Client: What surface of the target does this binder cover?

Consultant: A mostly helical face of a DUF4404 family protein from Xanthomonadaceae, where hydrophobic patches lie among charged side chains. All structures and effects here come from comparing computed models, with nothing measured.

Client: The target sequence is: MNATAALDRQALIDRLDELRNEGAISATEHAELLEHFDSMQRDLREEMARLEPEYSRRLRDDGQPAADHWLTEVAETLGRHYGEATRRLTQRLSAVTGVTH

The starting binder, an 81-residue minibinder, is: MSEEEVLERLRERAEEARRRVEERIREKLEEAGDDEARRARIINMAYLGEILLGRPDLSSLEQAIREIVLAAFVDMLLDDV

Predicted structure:
């Protein structure tokens, strides 16, 4: 398991608990966000396993500037895909709607 | 070509991506001014991004890649606010 801070599941749980305790999200919404995080991290791990050997090949064949450009473009595309999925989820959650008094 | 040299360049890209997102959040808040509903949406999206993204440790190639992914992730969340 990659133990680095990017996948700090306990920090996410703590923050989601704070939101639930404040009444900003329900227990169901808490579970949905955590499942989304777990699914996204699992998918990203699988994607990186595919990306790393291809990056090594591109370093050998095309040189670092080209390999870095390719990797950056792929990483940004993945980030946009995850962001789209997250927006669809958050459109259903009260915590991300505007609050007026 | 050394892995450490490659990692250092990717860290630089990842750190720049993080700084750009932080700057974009600040710019969005300045643009919203006293529009309370828009400010709330920006804050909620930034907060959700921080909850879901965490803070990558840039100690490895994997973590540098994760930071670039996460920066684009947050940038996408901010597009609608």
């Amino acid at each position: 398991m990659n133990a680095t801070a990017a996948l700090d599941r306990q920090a996410l749980i703590d923050r989601l608990d704070e939101l639930r305790n404040e009444g900003a999200i329900s227990a169901t919404e808490h579970a949905e966000l955590l499942e989304h995080f777990d699914s996204m991290q699992r998918d990203l791990r699988e994607e990186m396993a595919r990306l790393e050997p291809e990056y090594s090949r591109r370093l050998r064949d095309d040189g670092q500037p080209a390999a870095d450009h390719w990797l950056t473009e792929v990483a940004e595309t993945l980030g946009r895909h995850y962001g789209e999925a997250t927006r669809r989820l958050t459109q259903r959650l009260s915590a991300v709607t505007g609050v007026t008094h | 070509m050394s892995e450490e040299e490659v990692l250092e360049r990717l860290r630089e890209r990842a750190e720049e991506a993080r700084r750009r997102v932080e700057e974009r959040i600040r710019e969005k808040l300045e643009e919203a001014g006293d529009d309370e509903a828009r400010r709330a949406r920006i804050i909620n999206m930034a907060y959700l991004g921080e909850i879901l993204l965490g803070r990558p440790d840039l100690s490895s190639l994997e973590q540098a890649i994760r930071e670039i992914v996460l920066a684009a992730f947050v940038d996408m969340l901010l597009d609608d606010v």

Each variant builds on the running best. How would Asn44Ile change the binder's engagement with the target?

Consultant: Predicted engagement weakens greatly, so the starting design stays. Asn44, in the binder's second helix, only grazes target Val96 and Thr97. The variant has no reliable pose, and such marginal contacts don't explain the loss.

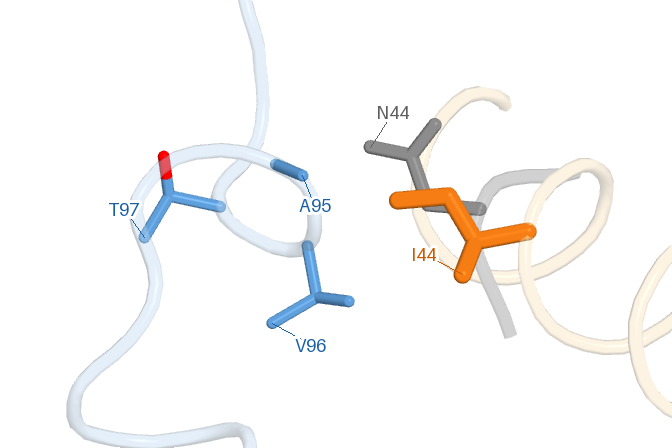
Asn44Ile, laid onto the earlier pose near target Val96 and Thr97, with the old side chain gray, the new one orange and target residues blue. Here and below, any dashes link polar atoms that lie close in one sampled model; a bond that most other predictions lack is treated as absent in the text.

Client: How does Glu62Met/Ile65Lys alter recognition of the target?

Consultant: Predicted recognition worsens sharply, and both changes are dropped. These third-helix residues both rest on target Met48, with Ile65 also against Leu71. No dependable pose emerges. Burying lysine in that hydrophobic patch could be costly, but either change may be responsible.

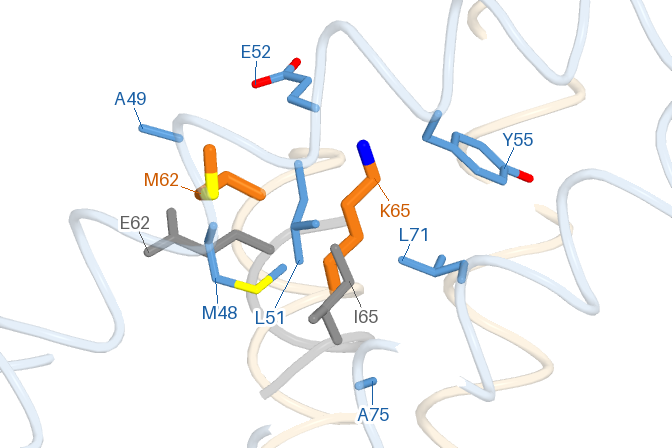
Glu62Met/Ile65Lys near target Met48, Glu52 and Leu71.

Client: Does Asn44Val/Leu77Trp disrupt association?

Consultant: Yes, severely, in the prediction, so neither is kept. Leu77, in the binder's third helix, lies against target Gly83 and Thr86, where tryptophan may be too bulky. The new pose is uncertain, though, and replacing Asn44 could be enough to account for the loss.

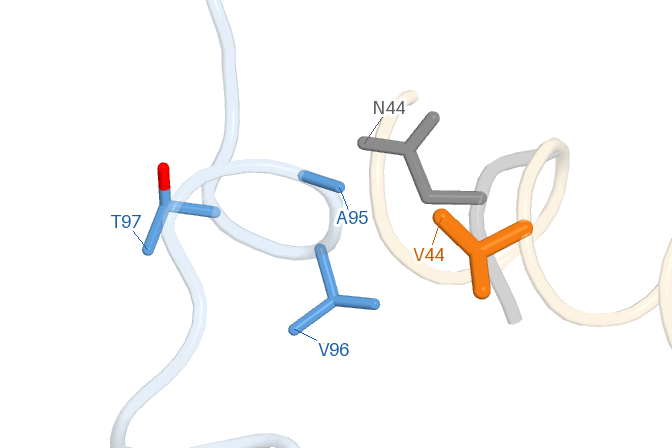
Asn44Val, laid onto the earlier pose near target Val96 and Thr97.

Client: Suppose Glu62Trp were present. Would this be a poorer binder?

Consultant: Yes, a poorer one is predicted, and the change is discarded. Binder Glu62 touches target Met48 close to the like-charged Glu52. Removing that repulsion might seem helpful, yet tryptophan yields no trustworthy pose.

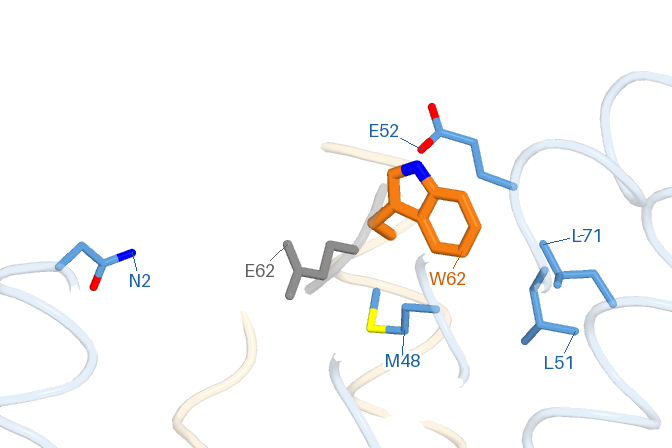
Glu62Trp near target Met48 and Glu52.

Client: Which direction does affinity move with Arg13Lys/Gly54Ala?

Consultant: Predicted affinity stays about level, so the running best stands. In the binder's first helix, lysine skims target Asp68 and Thr72 just as arginine does, and keeps the positive charge. In the loop, alanine adds a faint touch on target Asp8, where glycine has no steady partner.

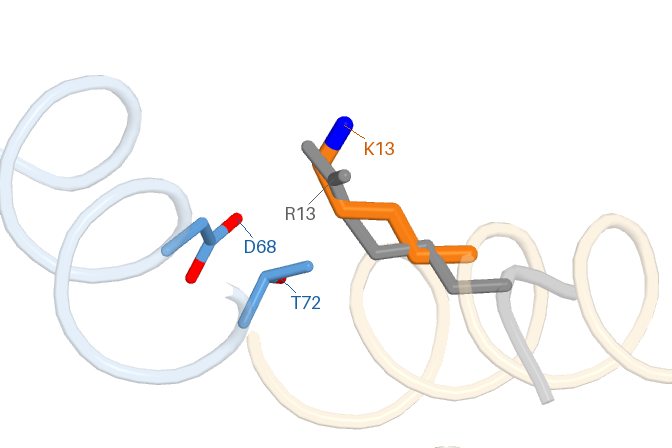
Arg13Lys beside target Asp68 and Thr72.

Client: How would Arg13Ile affect engagement?

Consultant: It strengthens predicted engagement, and this variant becomes the running best. Isoleucine settles against target Asp68, which arginine only brushes, and binder Leu61 gains contact with target Glu52. Snug packing seems to matter more here than a positive charge near the aspartate.

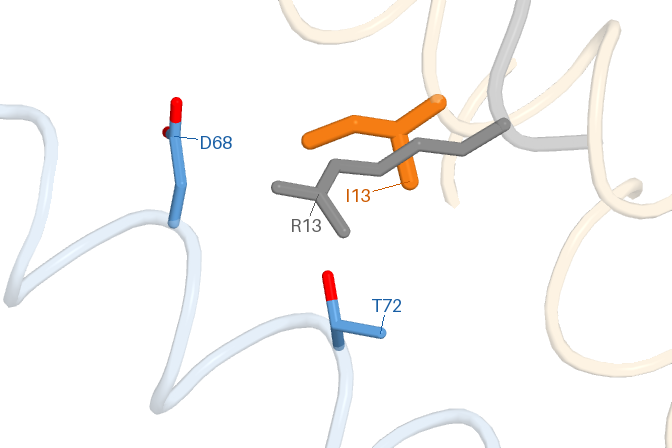
Arg13Ile beside target Asp68 and Thr72.

Client: What does Tyr47Met do to recognition?

Consultant: Predicted recognition is essentially unchanged, so Tyr47 stays. This second-helix tyrosine scarcely reaches target Ala11, and methionine finds no steady partner, suggesting a peripheral position. Binder Asp80 loses its hydrogen bond to target Gln91 without apparent cost.

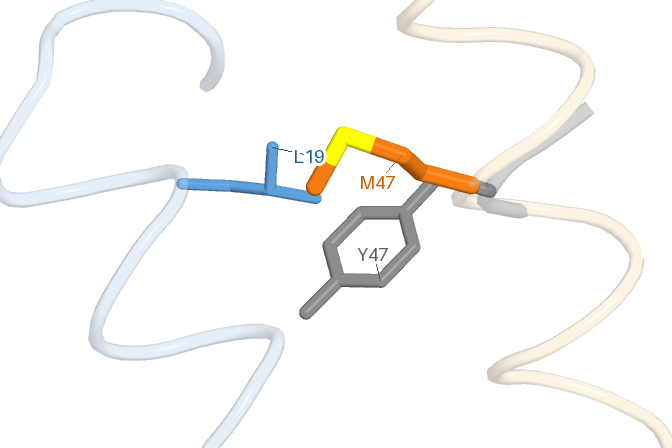
Tyr47Met near target Leu19, with the old binder laid onto the new pose.

Client: Does Glu62Leu/Leu77Arg disrupt association?

Consultant: Yes, predicted association is badly disrupted, and the pair is set aside. In the running best, Glu62 meets target Met48 and Glu52, while Leu77 meets Thr86. Arginine would bring positive charge near target Arg87, but with no reliable pose and both changes present, the cause is unresolved.

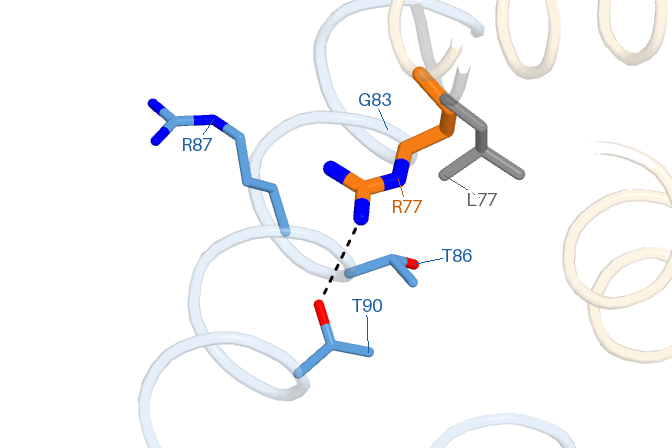
Leu77Arg near target Gly83, Thr86 and Arg87.

Client: Suppose Val6Leu/Ile13His were present. Would binding be poorer?

Consultant: Yes, far poorer by prediction, so both are rejected. Val6, in the binder's first helix, nestles against target Tyr55, Leu59 and Gln64, with a backbone hydrogen bond to Gln64. Leucine keeps only Leu59. Histidine gives up the packing on target Asp68 and just grazes Thr72. Either loss could loosen this helix.

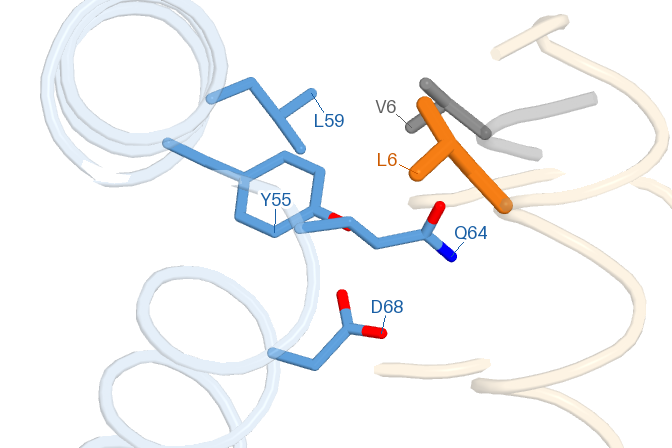
Val6Leu among target Tyr55, Leu59 and Gln64.

Client: Which way does affinity go with Glu50Met?

Consultant: Hardly anywhere, as predicted, and Glu50 remains. Neither side chain at this second-helix position makes steady contact with the target, so the added hydrophobic surface presumably has nothing to cover.

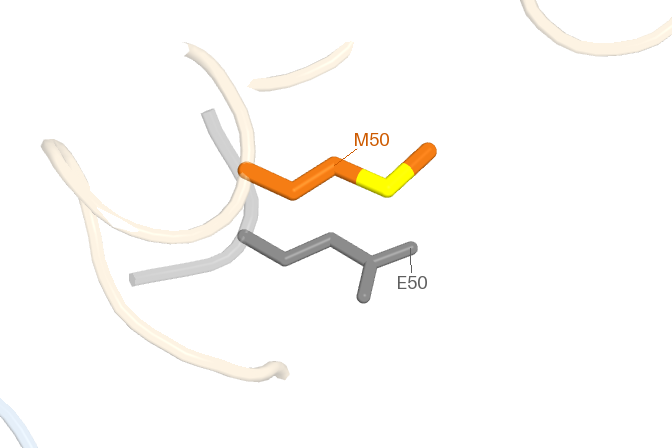
Glu50Met, with no target residue close enough to be drawn.

Client: How would Arg55Gln change engagement?

Consultant: Modelled engagement is much the same, so the change isn't carried forward. In the binder's loop, glutamine turns a glancing contact with target Asp8 into a hydrogen bond. However, binder Val6 and Leu10 lose contact with target Tyr55 and Leu71 respectively, so gains and losses may cancel.

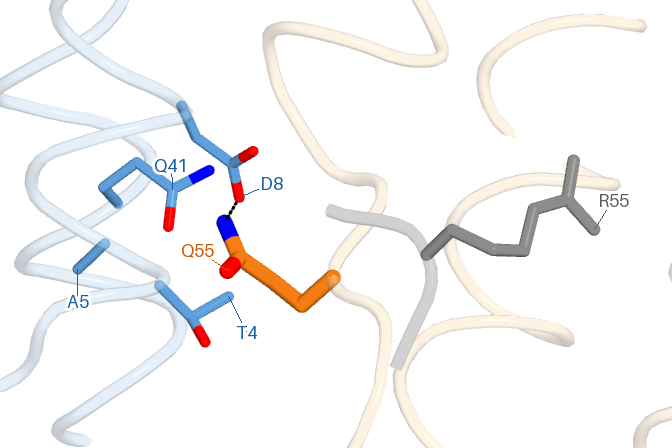
Arg55Gln near target Thr4 and Asp8.

Client: How does Leu61Ile alter recognition?

Consultant: Predicted recognition improves, making this the running best. Leucine, in the binder's third helix, touches target Glu52 and Tyr55, while isoleucine keeps only Tyr55. Its branch close to the backbone may fit that ring better, though the contacts alone don't explain the gain.

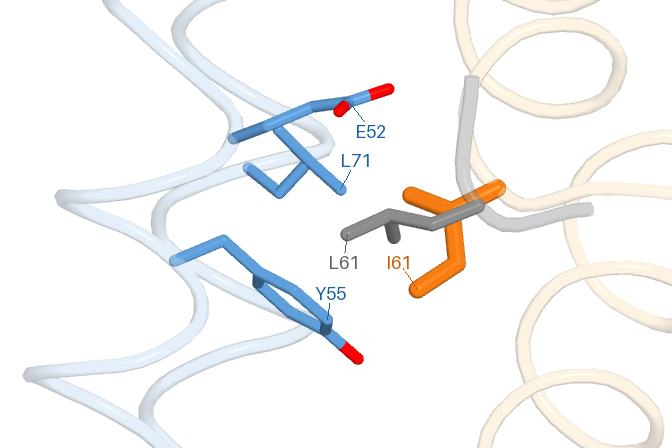
Leu61Ile beside target Glu52, Tyr55 and Leu71.

Client: Does Phe73Asn disrupt association?

Consultant: No, predicted association is about the same, and Phe73 is retained. Its ring, on the binder's third helix, covers target Met40, Gly79, Tyr82 and Gly83. Asparagine keeps Gly79 and hydrogen bonds to the backbone of Gly83. That bond, with new packing by binder Leu53, Met76 and Leu77, may make up for the missing ring.

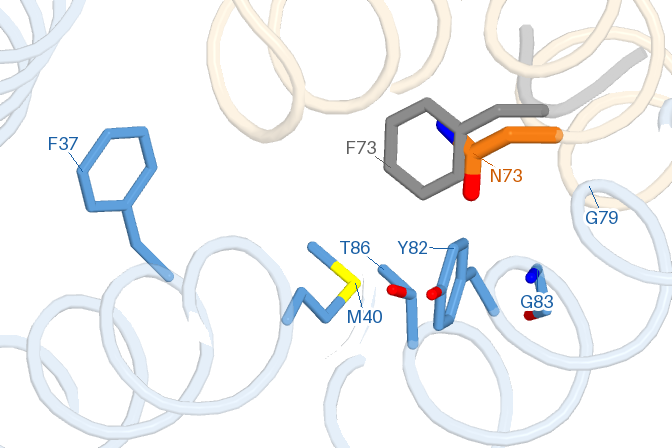
Phe73Asn near target Met40, Gly79, Tyr82 and Gly83.

Client: Suppose Glu67Asp were present. Would the binder be poorer?

Consultant: Yes, it is expected to bind less well, so Glu67 stays. Neither residue steadily touches the target, but binder Val6 loses its backbone hydrogen bond to target Gln64, and Leu10 loses target Leu71. Aspartate favors helices less than glutamate does, so it may unsettle the binder's third helix.

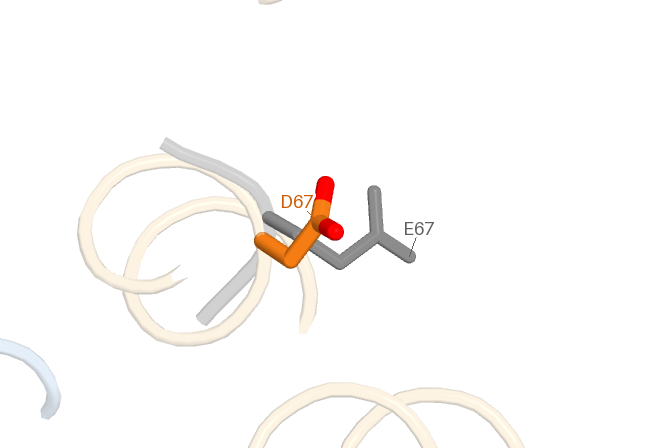
Glu67Asp, with no target residue within drawing range.

Client: Which direction does affinity take with Leu52Val/Phe73Tyr?

Consultant: Upward in the prediction, and both changes join the running best. Valine, in the binder's second helix, preserves leucine's packing on target Phe37 and Met40 and its backbone hydrogen bond to Gln41. Tyrosine keeps the ring's contacts and also reaches target Thr86, forming a hydrogen bond. That bond is a plausible contributor, but neither change is isolated.

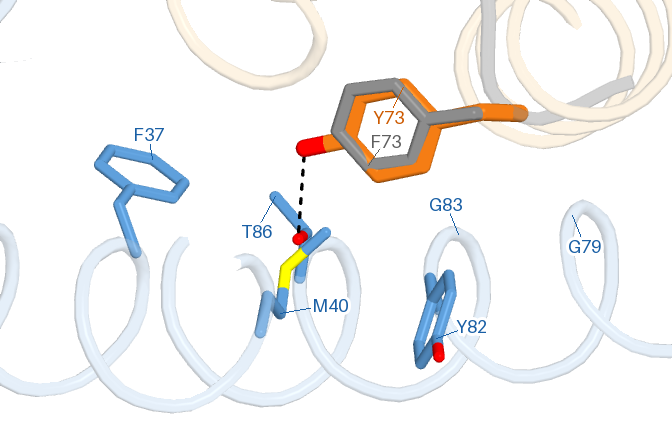
Phe73Tyr near target Met40, Tyr82, Gly83 and Thr86.

Client: How would Ile61Leu change engagement?

Consultant: It weakens predicted engagement, so isoleucine stays. Leucine adds target Glu52 and Leu71 to the Tyr55 contact, while binder Leu10 loses Leu71. This agrees with the earlier swap at this position and suggests that fit counts for more than touching extra residues.

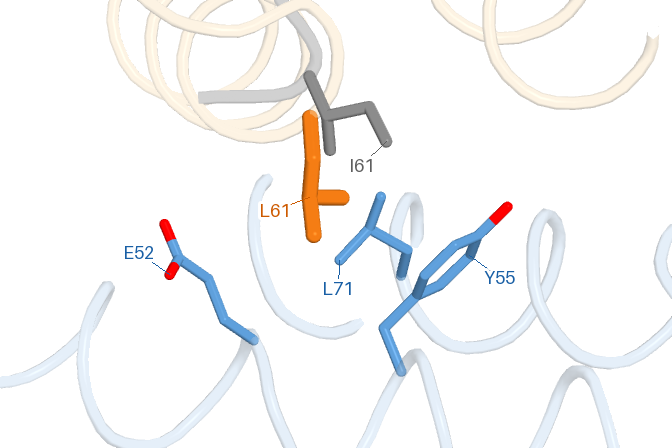
Ile61Leu beside target Glu52, Tyr55 and Leu71.

Client: How does Glu62Leu alone alter recognition?

Consultant: Predicted recognition is far worse, and Glu62 is kept. Leucine holds on to target Met48 and packs against Glu52 without the charge repulsion, though binder Leu10 loses target Leu71. The contacts don't explain so large a drop. Since every hydrophobic replacement here fares worse, the site may need a polar side chain.

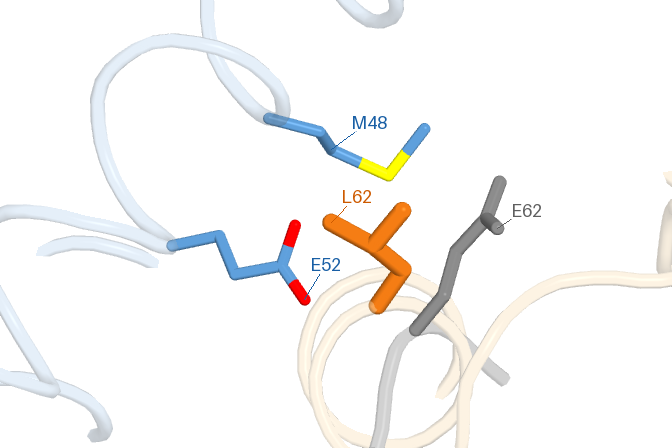
Glu62Leu beside target Met48 and Glu52.

Client: Does Val52Leu/Ala72Tyr disrupt association?

Consultant: Yes, predicted association suffers, so neither is adopted. Leucine loses valine's packing on target Phe37 and Met40 and the bond to Gln41. Ala72, in the binder's third helix, sits against target Glu76 and Gly79, whereas tyrosine lies on Thr72, Ala75 and Glu76. Salt bridges appear elsewhere, but binder Val6 loses target Gln64. The larger ring may shift the binder, although the two effects can't be separated.

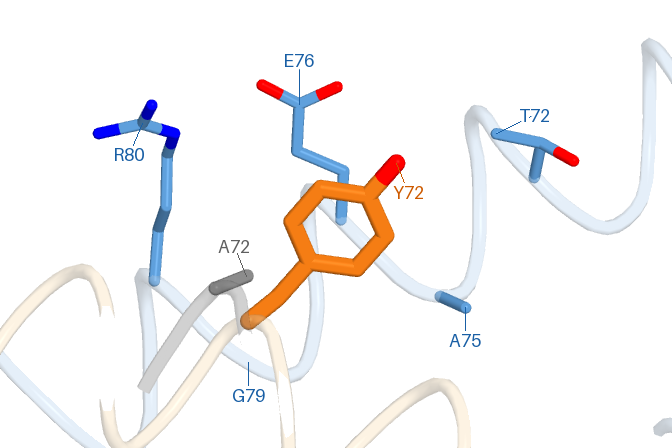
Ala72Tyr near target Thr72, Ala75, Glu76 and Gly79.

Client: Which design is best overall?

Consultant: The one carrying Arg13Ile/Leu52Val/Leu61Ile/Phe73Tyr. It has a confidently modelled interface and is predicted to bind far better than the starting design.

Its sequence is: MSEEEVLERLREIAEEARRRVEERIREKLEEAGDDEARRARIINMAYLGEIVLGRPDLSSIEQAIREIVLAAYVDMLLDDV

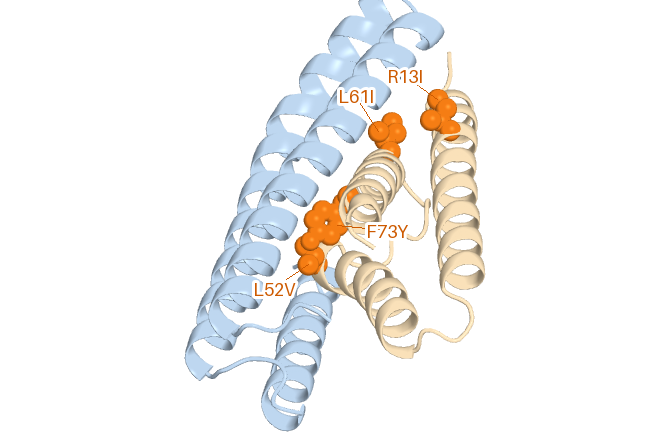
The final complex, with the target pale blue, the binder pale orange and side chains that differ from the start as orange spheres.

Client: What does this target want from a binder?

Consultant: The predictions favor compact hydrophobic side chains around target Tyr55, Leu59, Asp68 and Leu71, supplied by binder Val6, Leu10, Ile13, Ile61 and Ile65. The two isolated gains both come from isoleucine there.

Farther along, binder Val52 covers target Phe37 and Met40, Val69 meets Leu44 and Tyr82, and the small Ala72 fits against Gly79. At binder position 73, tyrosine offers packing and a hydrogen bond to target Thr86, though a ring appears dispensable. Binder Met76 and Leu77 flank target Gly83, and Asp80 forms a salt bridge with target Arg87.

The predictions argue against hydrophobic replacements for binder Asn44 or Glu62, leucine at 61 and aspartate at 67. Leucine at 6, histidine at 13, lysine at 65, tyrosine at 72 and tryptophan or arginine at 77 are also suspect, but each appears only alongside another change.